# Mutations in a nanobody against a bacterial molybdopterin-binding protein

The target is a bacterial oxidoreductase molybdopterin-binding domain-containing protein, possibly one domain of it. The site consists mainly of loops, with some helical surface and a strand residue.

Target sequence: MKEIISPINFREDRLPPGQHWVDKLIVLDIAGPPPVDLSRYRFRIFGEVEEPAVLLWDDILDLEKVKLTADFHCVTRWSAKDVQWEGFHVNEIKKLVKINHDVKAVMIHSLDGYTTNIPIEYFFDEDVIFAYKLFGKPLPADHGFPLRLVVPKLYAWKSAKFVSGVEFLKEDIPGFWEQRGYHMRGEPWKEERYS

Starting nanobody: ELQLVESGGGLVQAGGSLTVSCAASGDLSNIRYMGWSRQAPGKERELVAEIFKNGFLHYADTVKGRFTISRDNAKNTLYLQMNSLKPEDTAMYYCAALKVENGYGAARHWGQGTQVTVSG

Backbone model:
Amino acid sequence: MKEIISPINFREDRLPPGQHWVDKLIVLDIAGPPPVDLSRYRFRIFGEVEEPAVLLWDDILDLEKVKLTADFHCVTRWSAKDVQWEGFHVNEIKKLVKINHDVKAVMIHSLDGYTTNIPIEYFFDEDVIFAYKLFGKPLPADHGFPLRLVVPKLYAWKSAKFVSGVEFLKEDIPGFWEQRGYHMRGEPWKEERYS
Amino acid sequence: ELQLVESGGGLVQAGGSLTVSCAASGDLSNIRYMGWSRQAPGKERELVAEIFKNGFLHYADTVKGRFTISRDNAKNTLYLQMNSLKPEDTAMYYCAALKVENGYGAARHWGQGTQVTVSG
Repeated sequence: MKEIISPINFREDRLPPGQHWVDKLIVLDIAGPPPVDLSRYRFRIFGEVEEPAVLLWDDILDLEKVKLTADFHCVTRWSAKDVQWEGFHVNEIKKLVKINHDVKAVMIHSLDGYTTNIPIEYFFDEDVIFAYKLFGKPLPADHGFPLRLVVPKLYAWKSAKFVSGVEFLKEDIPGFWEQRGYHMRGEPWKEERYS
Repeated sequence: ELQLVESGGGLVQAGGSLTVSCAASGDLSNIRYMGWSRQAPGKERELVAEIFKNGFLHYADTVKGRFTISRDNAKNTLYLQMNSLKPEDTAMYYCAALKVENGYGAARHWGQGTQVTVSG
């Protein structure tokens, strides 16, 4: 099993400006976890791709497994060290579909209707995975069961819970929180919290 | 089959107040949030206000401080109290709900709208 330690863990300024370390991931819910039936689960890959794909849950589990260790930085000023995830690397998507060359961003879609946009260079990065395990155990509902995107280089709202799909976009357009005043990118070391 | 029915629109003078209502009926399960959007002639629909399942509120900057969203859970009714109305608030006002369908994802449900016209 491939193991990745995010390069953000080795930054000289490991703790971003305005953050403090906490001992465990904090849960902030506006509506709580949605109901999930894995027999009906679909992971959709669509948008600016030649042939869209749909994966069932068993197809997700058959993808090449990866472990990721990365710090986790929330826009509400807390950070957790060395969070351990297991899932599949975003590059597995490149094996499944041919992505158009003029793509600038992705929109991440979630089972609860949540969306967030990510610039393509921040999405296809060495330390970005879709996770179904947290600290060696199945992902808890509070932390995004069944599947969570993990983007260590961006604030945690970009690490979407309950992921149901990835849409490839010609233009970077705002998702849920970005439409509501949050920064389009969300880089912690630049303190990109709000627009 | 969730149904949303708006009411309370009308003509009001600039600086005046108006309350619009949205009655929800049918299948009310798995609603994540409800809110109001508006569409003026020749413009795109824009978000006005939302109330989330946990009670959190969001307002567009253009209405913050003037509009108040609230919910009566006993009546399954959403309200938008609009104060200090401006001609720029003239629009069709739509009630919306985001509803999750057993792992199929989420869909936004819309009402038919109620017209608010601010003169003067």

Numbering is sequential along each chain and follows no antibody scheme. All structures and changes in binding are computed, and none is confirmed by measurement. Each step mutates the parent sequence, the best binder so far.

## Step 1: leucine in place of Arg32, glycine in place of Val100

Arg32 in CDR1 forms a salt bridge with target Asp112, hydrogen-bonds to the target's Gly32 backbone and touches its Ala31 and Pro34. Val100 in CDR3 also meets Asp112. With these mutations, the complex is predicted to form less readily. No reliable binding arrangement emerges, and neither mutation can be blamed alone.

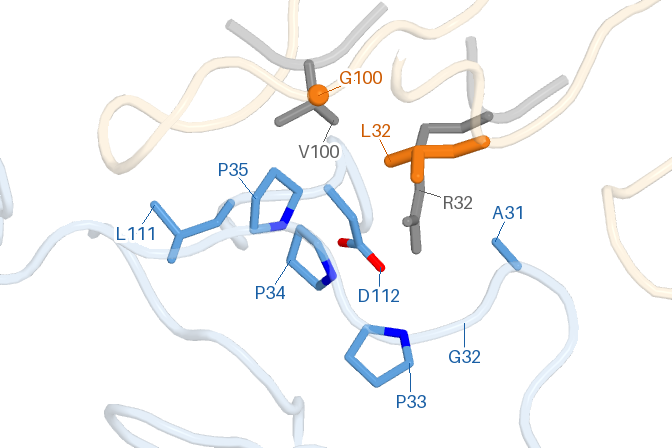
Leucine in place of Arg32 and glycine in place of Val100 near target Gly32 and Asp112, with old side chains gray, new ones orange and target residues blue. Only one of the repeated predictions is pictured each time, with dashes for its possible hydrogen bonds; the description keeps to bonds found in a majority of the models.

## Step 2: tyrosine in place of Arg32, aspartate in place of Asn102

Arg32 pairs with target Asp112, while Asn102 in CDR3 grazes target Asp37. The change seems to hurt predicted binding. The binder's placement is uncertain, but losing a positive charge and adding a negative one may suit these acidic residues poorly.

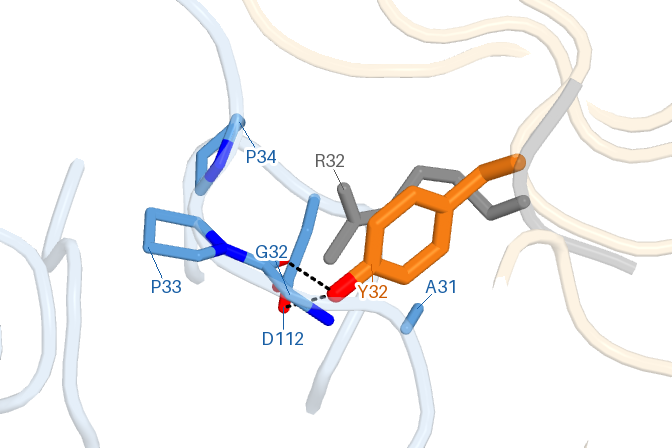
Tyrosine in place of Arg32, near target Gly32 and Asp112.

## Step 3: tyrosine in place of Arg32, aspartate in place of Asn54

Arg32 again bridges to target Asp112, and Asn54 in CDR2 hydrogen-bonds to the backbone of target Asp29 and Ile30. On this prediction, the mutations would make binding weaker. No dependable structure results, though the lost salt bridge or repulsion from Asp29 could contribute.

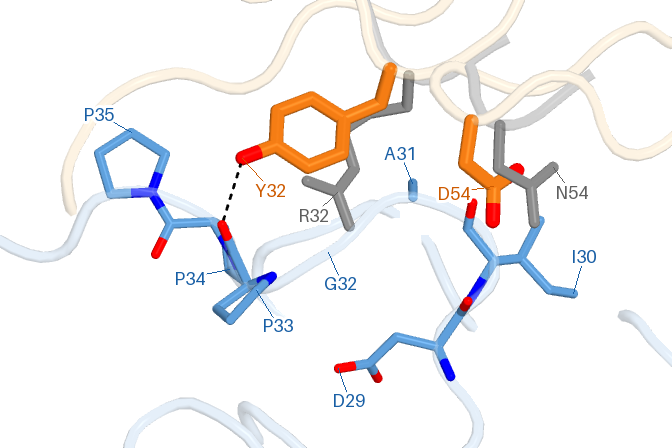
Tyrosine in place of Arg32 and aspartate in place of Asn54, near target Asp29 to Pro35.

## Step 4: phenylalanine in place of His58

His58 in CDR2 lies against Arg180 on a target helix. When introduced, phenylalanine improves predicted binding and joins the parent sequence. It touches the same arginine, whose positive charge may interact better with the phenyl ring.

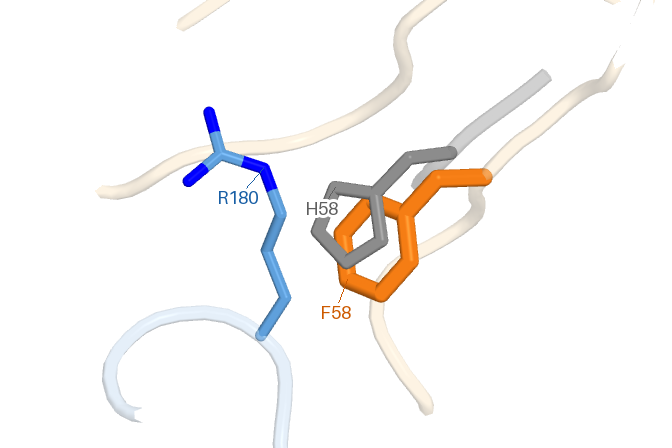
Phenylalanine in place of His58, beside target Arg180.

## Step 5: lysine in place of Arg32

Arg32 engages target Ala31, Gly32 and Asp112. Introduced here, lysine is a predicted setback for binding. It keeps the salt bridge, but its hydrogen bond goes to the target backbone at Asp112 instead of Gly32. Arginine's broader tip may link the two loops better in this parent sequence.

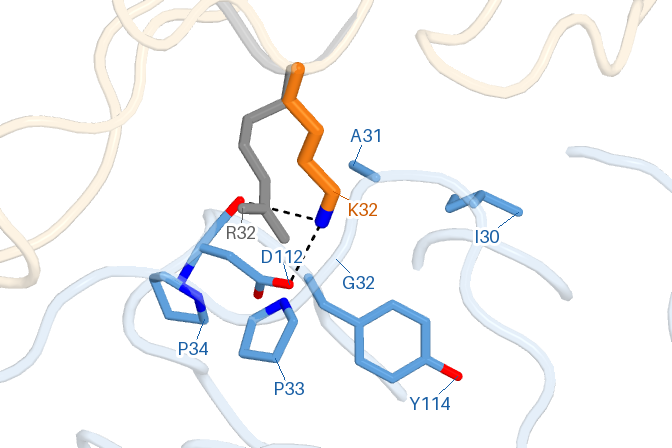
Lysine in place of Arg32, near target Ala31, Gly32 and Asp112.

## Step 6: tyrosine in place of Arg108

Arg108 in CDR3 sits near target Arg180, another positive charge. With tyrosine, the predicted direction of binding is upward, and the mutation is kept. Tyrosine only brushes Arg180, so the gain probably comes from relieving repulsion.

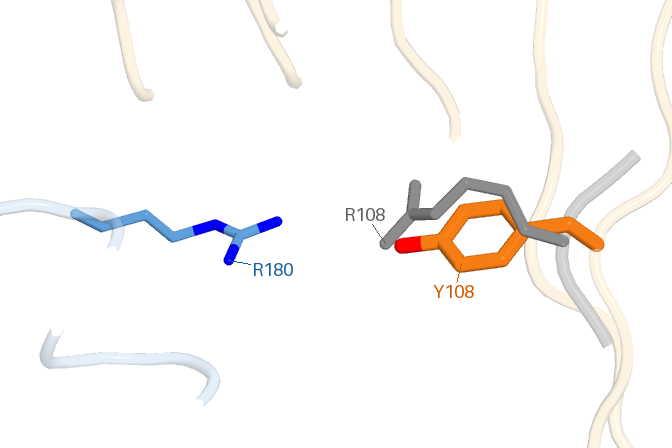
Tyrosine in place of Arg108, near target Arg180.

## Step 7: isoleucine in place of Arg32, tyrosine in place of Ala106

Arg32 bonds to target Gly32 and Asp112, and Ala106 in CDR3 rests against that aspartate. If the binder takes both mutations, the complex is expected to form far less readily. Its geometry is unresolved, but lost charge pairing and crowding are both plausible.

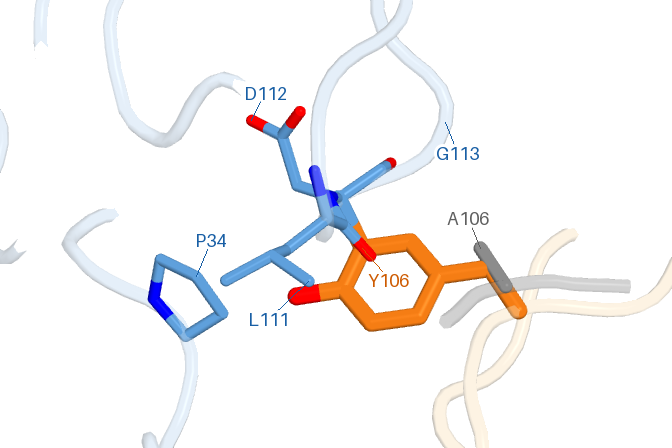
Tyrosine in place of Ala106, near target Leu111, Asp112 and Gly113.

## Step 8: phenylalanine in place of Tyr33

Tyr33 in CDR1 contacts target Phe176. The mutation seems to help modelled binding and is carried forward. The contact persists, suggesting that this nonpolar spot is better served without a hydroxyl group.

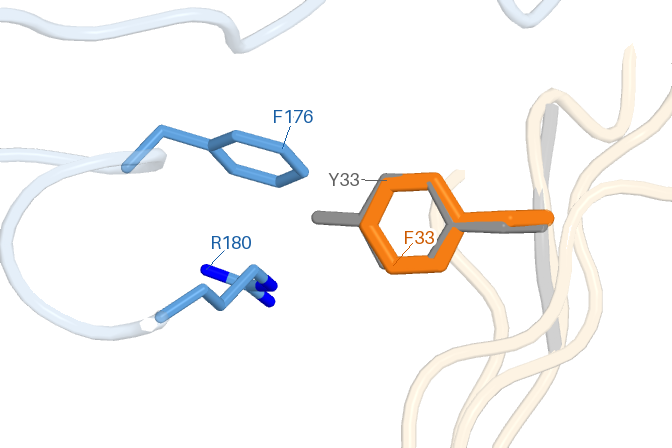
Phenylalanine in place of Tyr33, near target Phe176 and Arg180.

## Step 9: alanine in place of Leu57

Leu57 in CDR2 makes no lasting contact with the target. On this prediction, alanine would weaken binding. It makes none either, so the contacts do not explain the result.

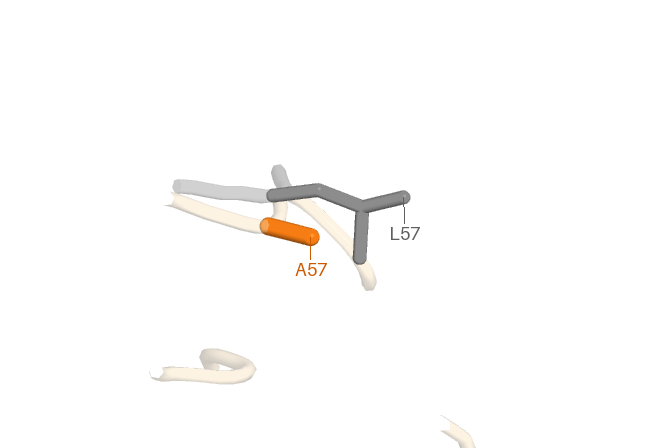
Alanine in place of Leu57, with no target residue close enough to draw.

## Step 10: leucine in place of Phe33, tyrosine in place of Asn54

Phe33 touches target Phe176, and Asn54 bonds to the backbone of target Asp29 and Ile30. Introduced together, the mutations improve computed binding, and both are kept.

Leu33 still meets Phe176. Tyr54 loses the hydrogen bond to Asp29, retains the backbone bond to Ile30 and lies along the target loop from Asp29 to Gly32. Binder Phe56 and Asn102 gain contacts with target Ile30 and Pro35, respectively. Broader packing may explain the gain, although neither mutation is tested alone.

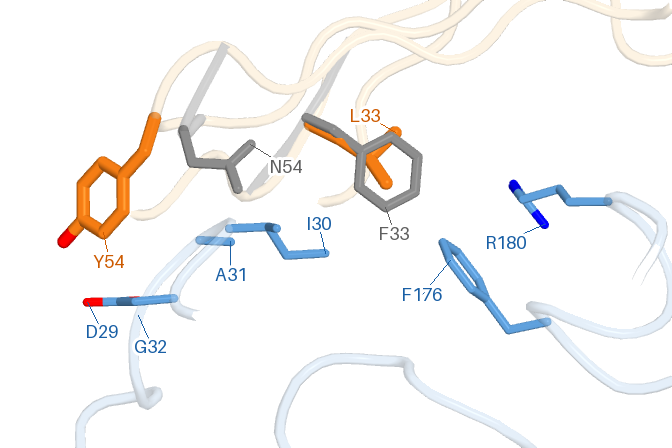
Leucine in place of Phe33 and tyrosine in place of Asn54, with target Phe176 and Asp29 to Gly32.

## Step 11: aspartate in place of Lys53

Lys53 in CDR2 rests on target Ala31. Aspartate here is a setback for predicted binding. That contact remains and binder Tyr54 gains a hydrogen bond to the target's Gly32 backbone, but binder Asn102 leaves target Pro35. Negative charge may be unwelcome beside a loop that carries target Asp29.

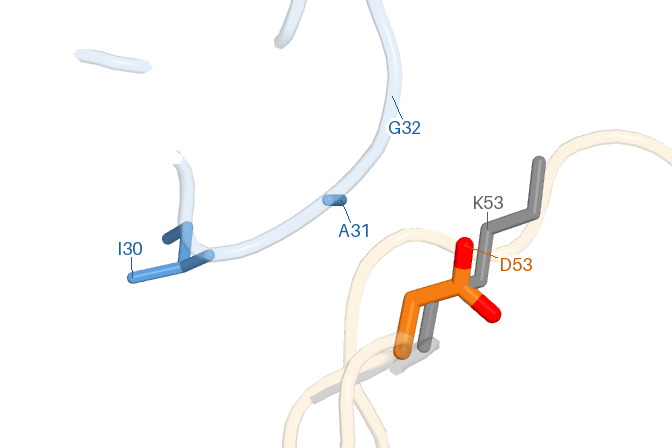
Aspartate in place of Lys53, near target Ile30, Ala31 and Gly32.

## Step 12: methionine in place of Ala106

Ala106 sits against target Asp112. With methionine, the computed direction of binding is sharply downward. The binder cannot be placed reliably. A lack of room would fit both this result and the tyrosine tried in step 7.

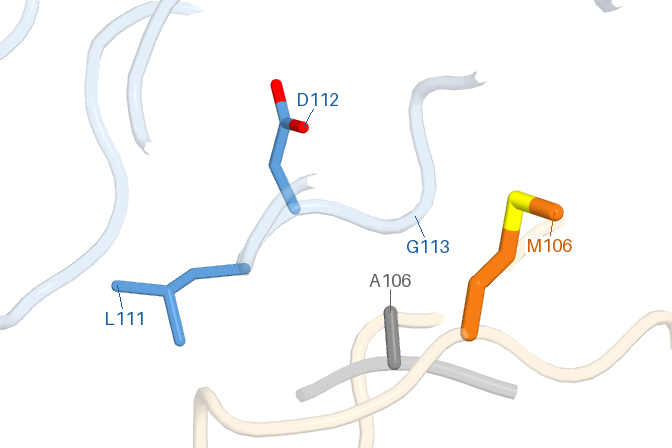
Methionine in place of Ala106, near target Leu111, Asp112 and Gly113.

## Step 13: glutamine in place of Glu50

Glu50 in CDR2 forms a salt bridge with target Arg180. If the binder takes glutamine, the complex is predicted to form far less readily. A hydrogen bond to Arg180 replaces the bridge. Because the two side chains are similar in shape, the charge is probably what matters.

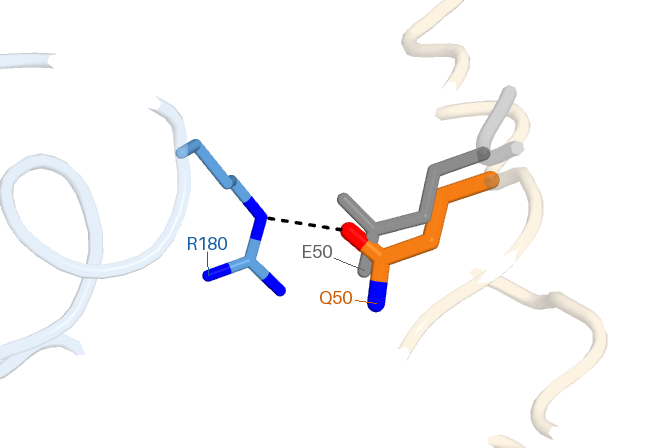
Glutamine in place of Glu50, beside target Arg180.

## Step 14: lysine in place of Arg32

In the current parent sequence, Arg32 still engages target Ala31, Gly32 and Asp112. The mutation seems to do essentially nothing to predicted binding, and arginine stays. Lysine loses the Gly32 hydrogen bond but keeps the salt bridge, which may suffice here. The contrast with step 5 suggests that its cost depends on the surrounding interface.

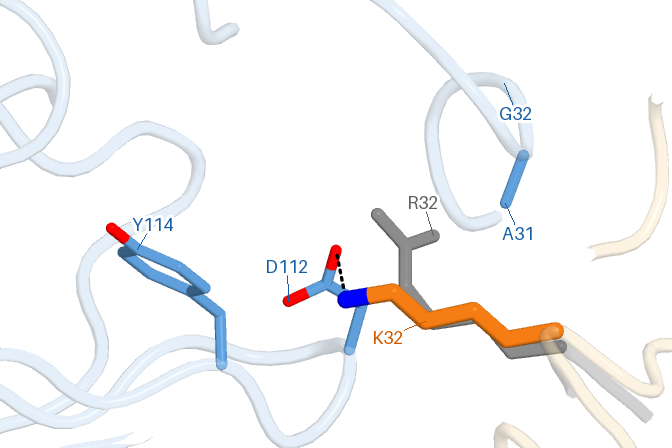
Lysine in place of Arg32, near target Gly32, Asp112 and Tyr114.

## Step 15: histidine in place of Tyr54, glutamine in place of Val100

Tyr54 covers target Asp29 to Gly32, and Val100 touches target Pro34 and Asp112. On this prediction, the mutations would make binding much weaker.

His54 keeps the backbone bond but touches only target Ile30 and Ala31. Gln100 leaves Asp112, meets target Pro34 and Pro35, and hydrogen-bonds to the target's Leu111 backbone, while binder Asn102 loses Pro35. Lost packing may outweigh the new bond, though the two mutations' effects cannot be separated.

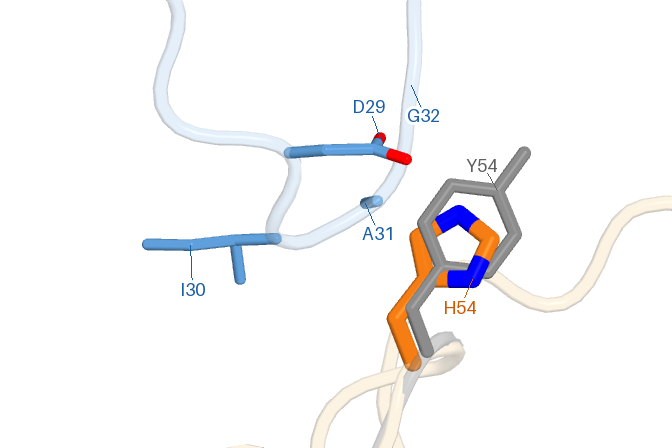
Histidine in place of Tyr54, near target Asp29 to Gly32.

## The resulting design

The best design comes from step 10 and is predicted to bind far better than the starting nanobody. It carries the new residues Leu33, Tyr54, Phe58 and Tyr108.

Final sequence: ELQLVESGGGLVQAGGSLTVSCAASGDLSNIRLMGWSRQAPGKERELVAEIFKYGFLFYADTVKGRFTISRDNAKNTLYLQMNSLKPEDTAMYYCAALKVENGYGAAYHWGQGTQVTVSG

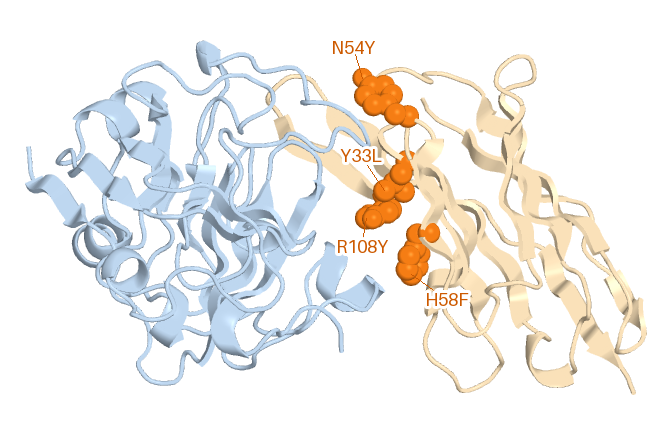
The final complex, with the target pale blue, the binder pale orange and side chains that differ from the start as orange spheres.

## What the target wants from a binder

The predictions favor complementary charges at two points: glutamate at binder position 50 facing target Arg180, and a positive residue at 32 facing target Asp112, with arginine more dependable than lysine. Near Arg180, they prefer phenylalanine at binder position 58 and uncharged tyrosine at 108. They also favor a nonpolar side chain at 33 against target Phe176, together with tyrosine at 54 along the target's Asp29 to Gly32 loop.

They argue against bulk at binder position 106, positive charge at 108, negative charge at 53, neutralizing 32 or 50, and shortening Leu57 to alanine. Binder Val100 seems worth keeping, although it is only changed alongside other mutations.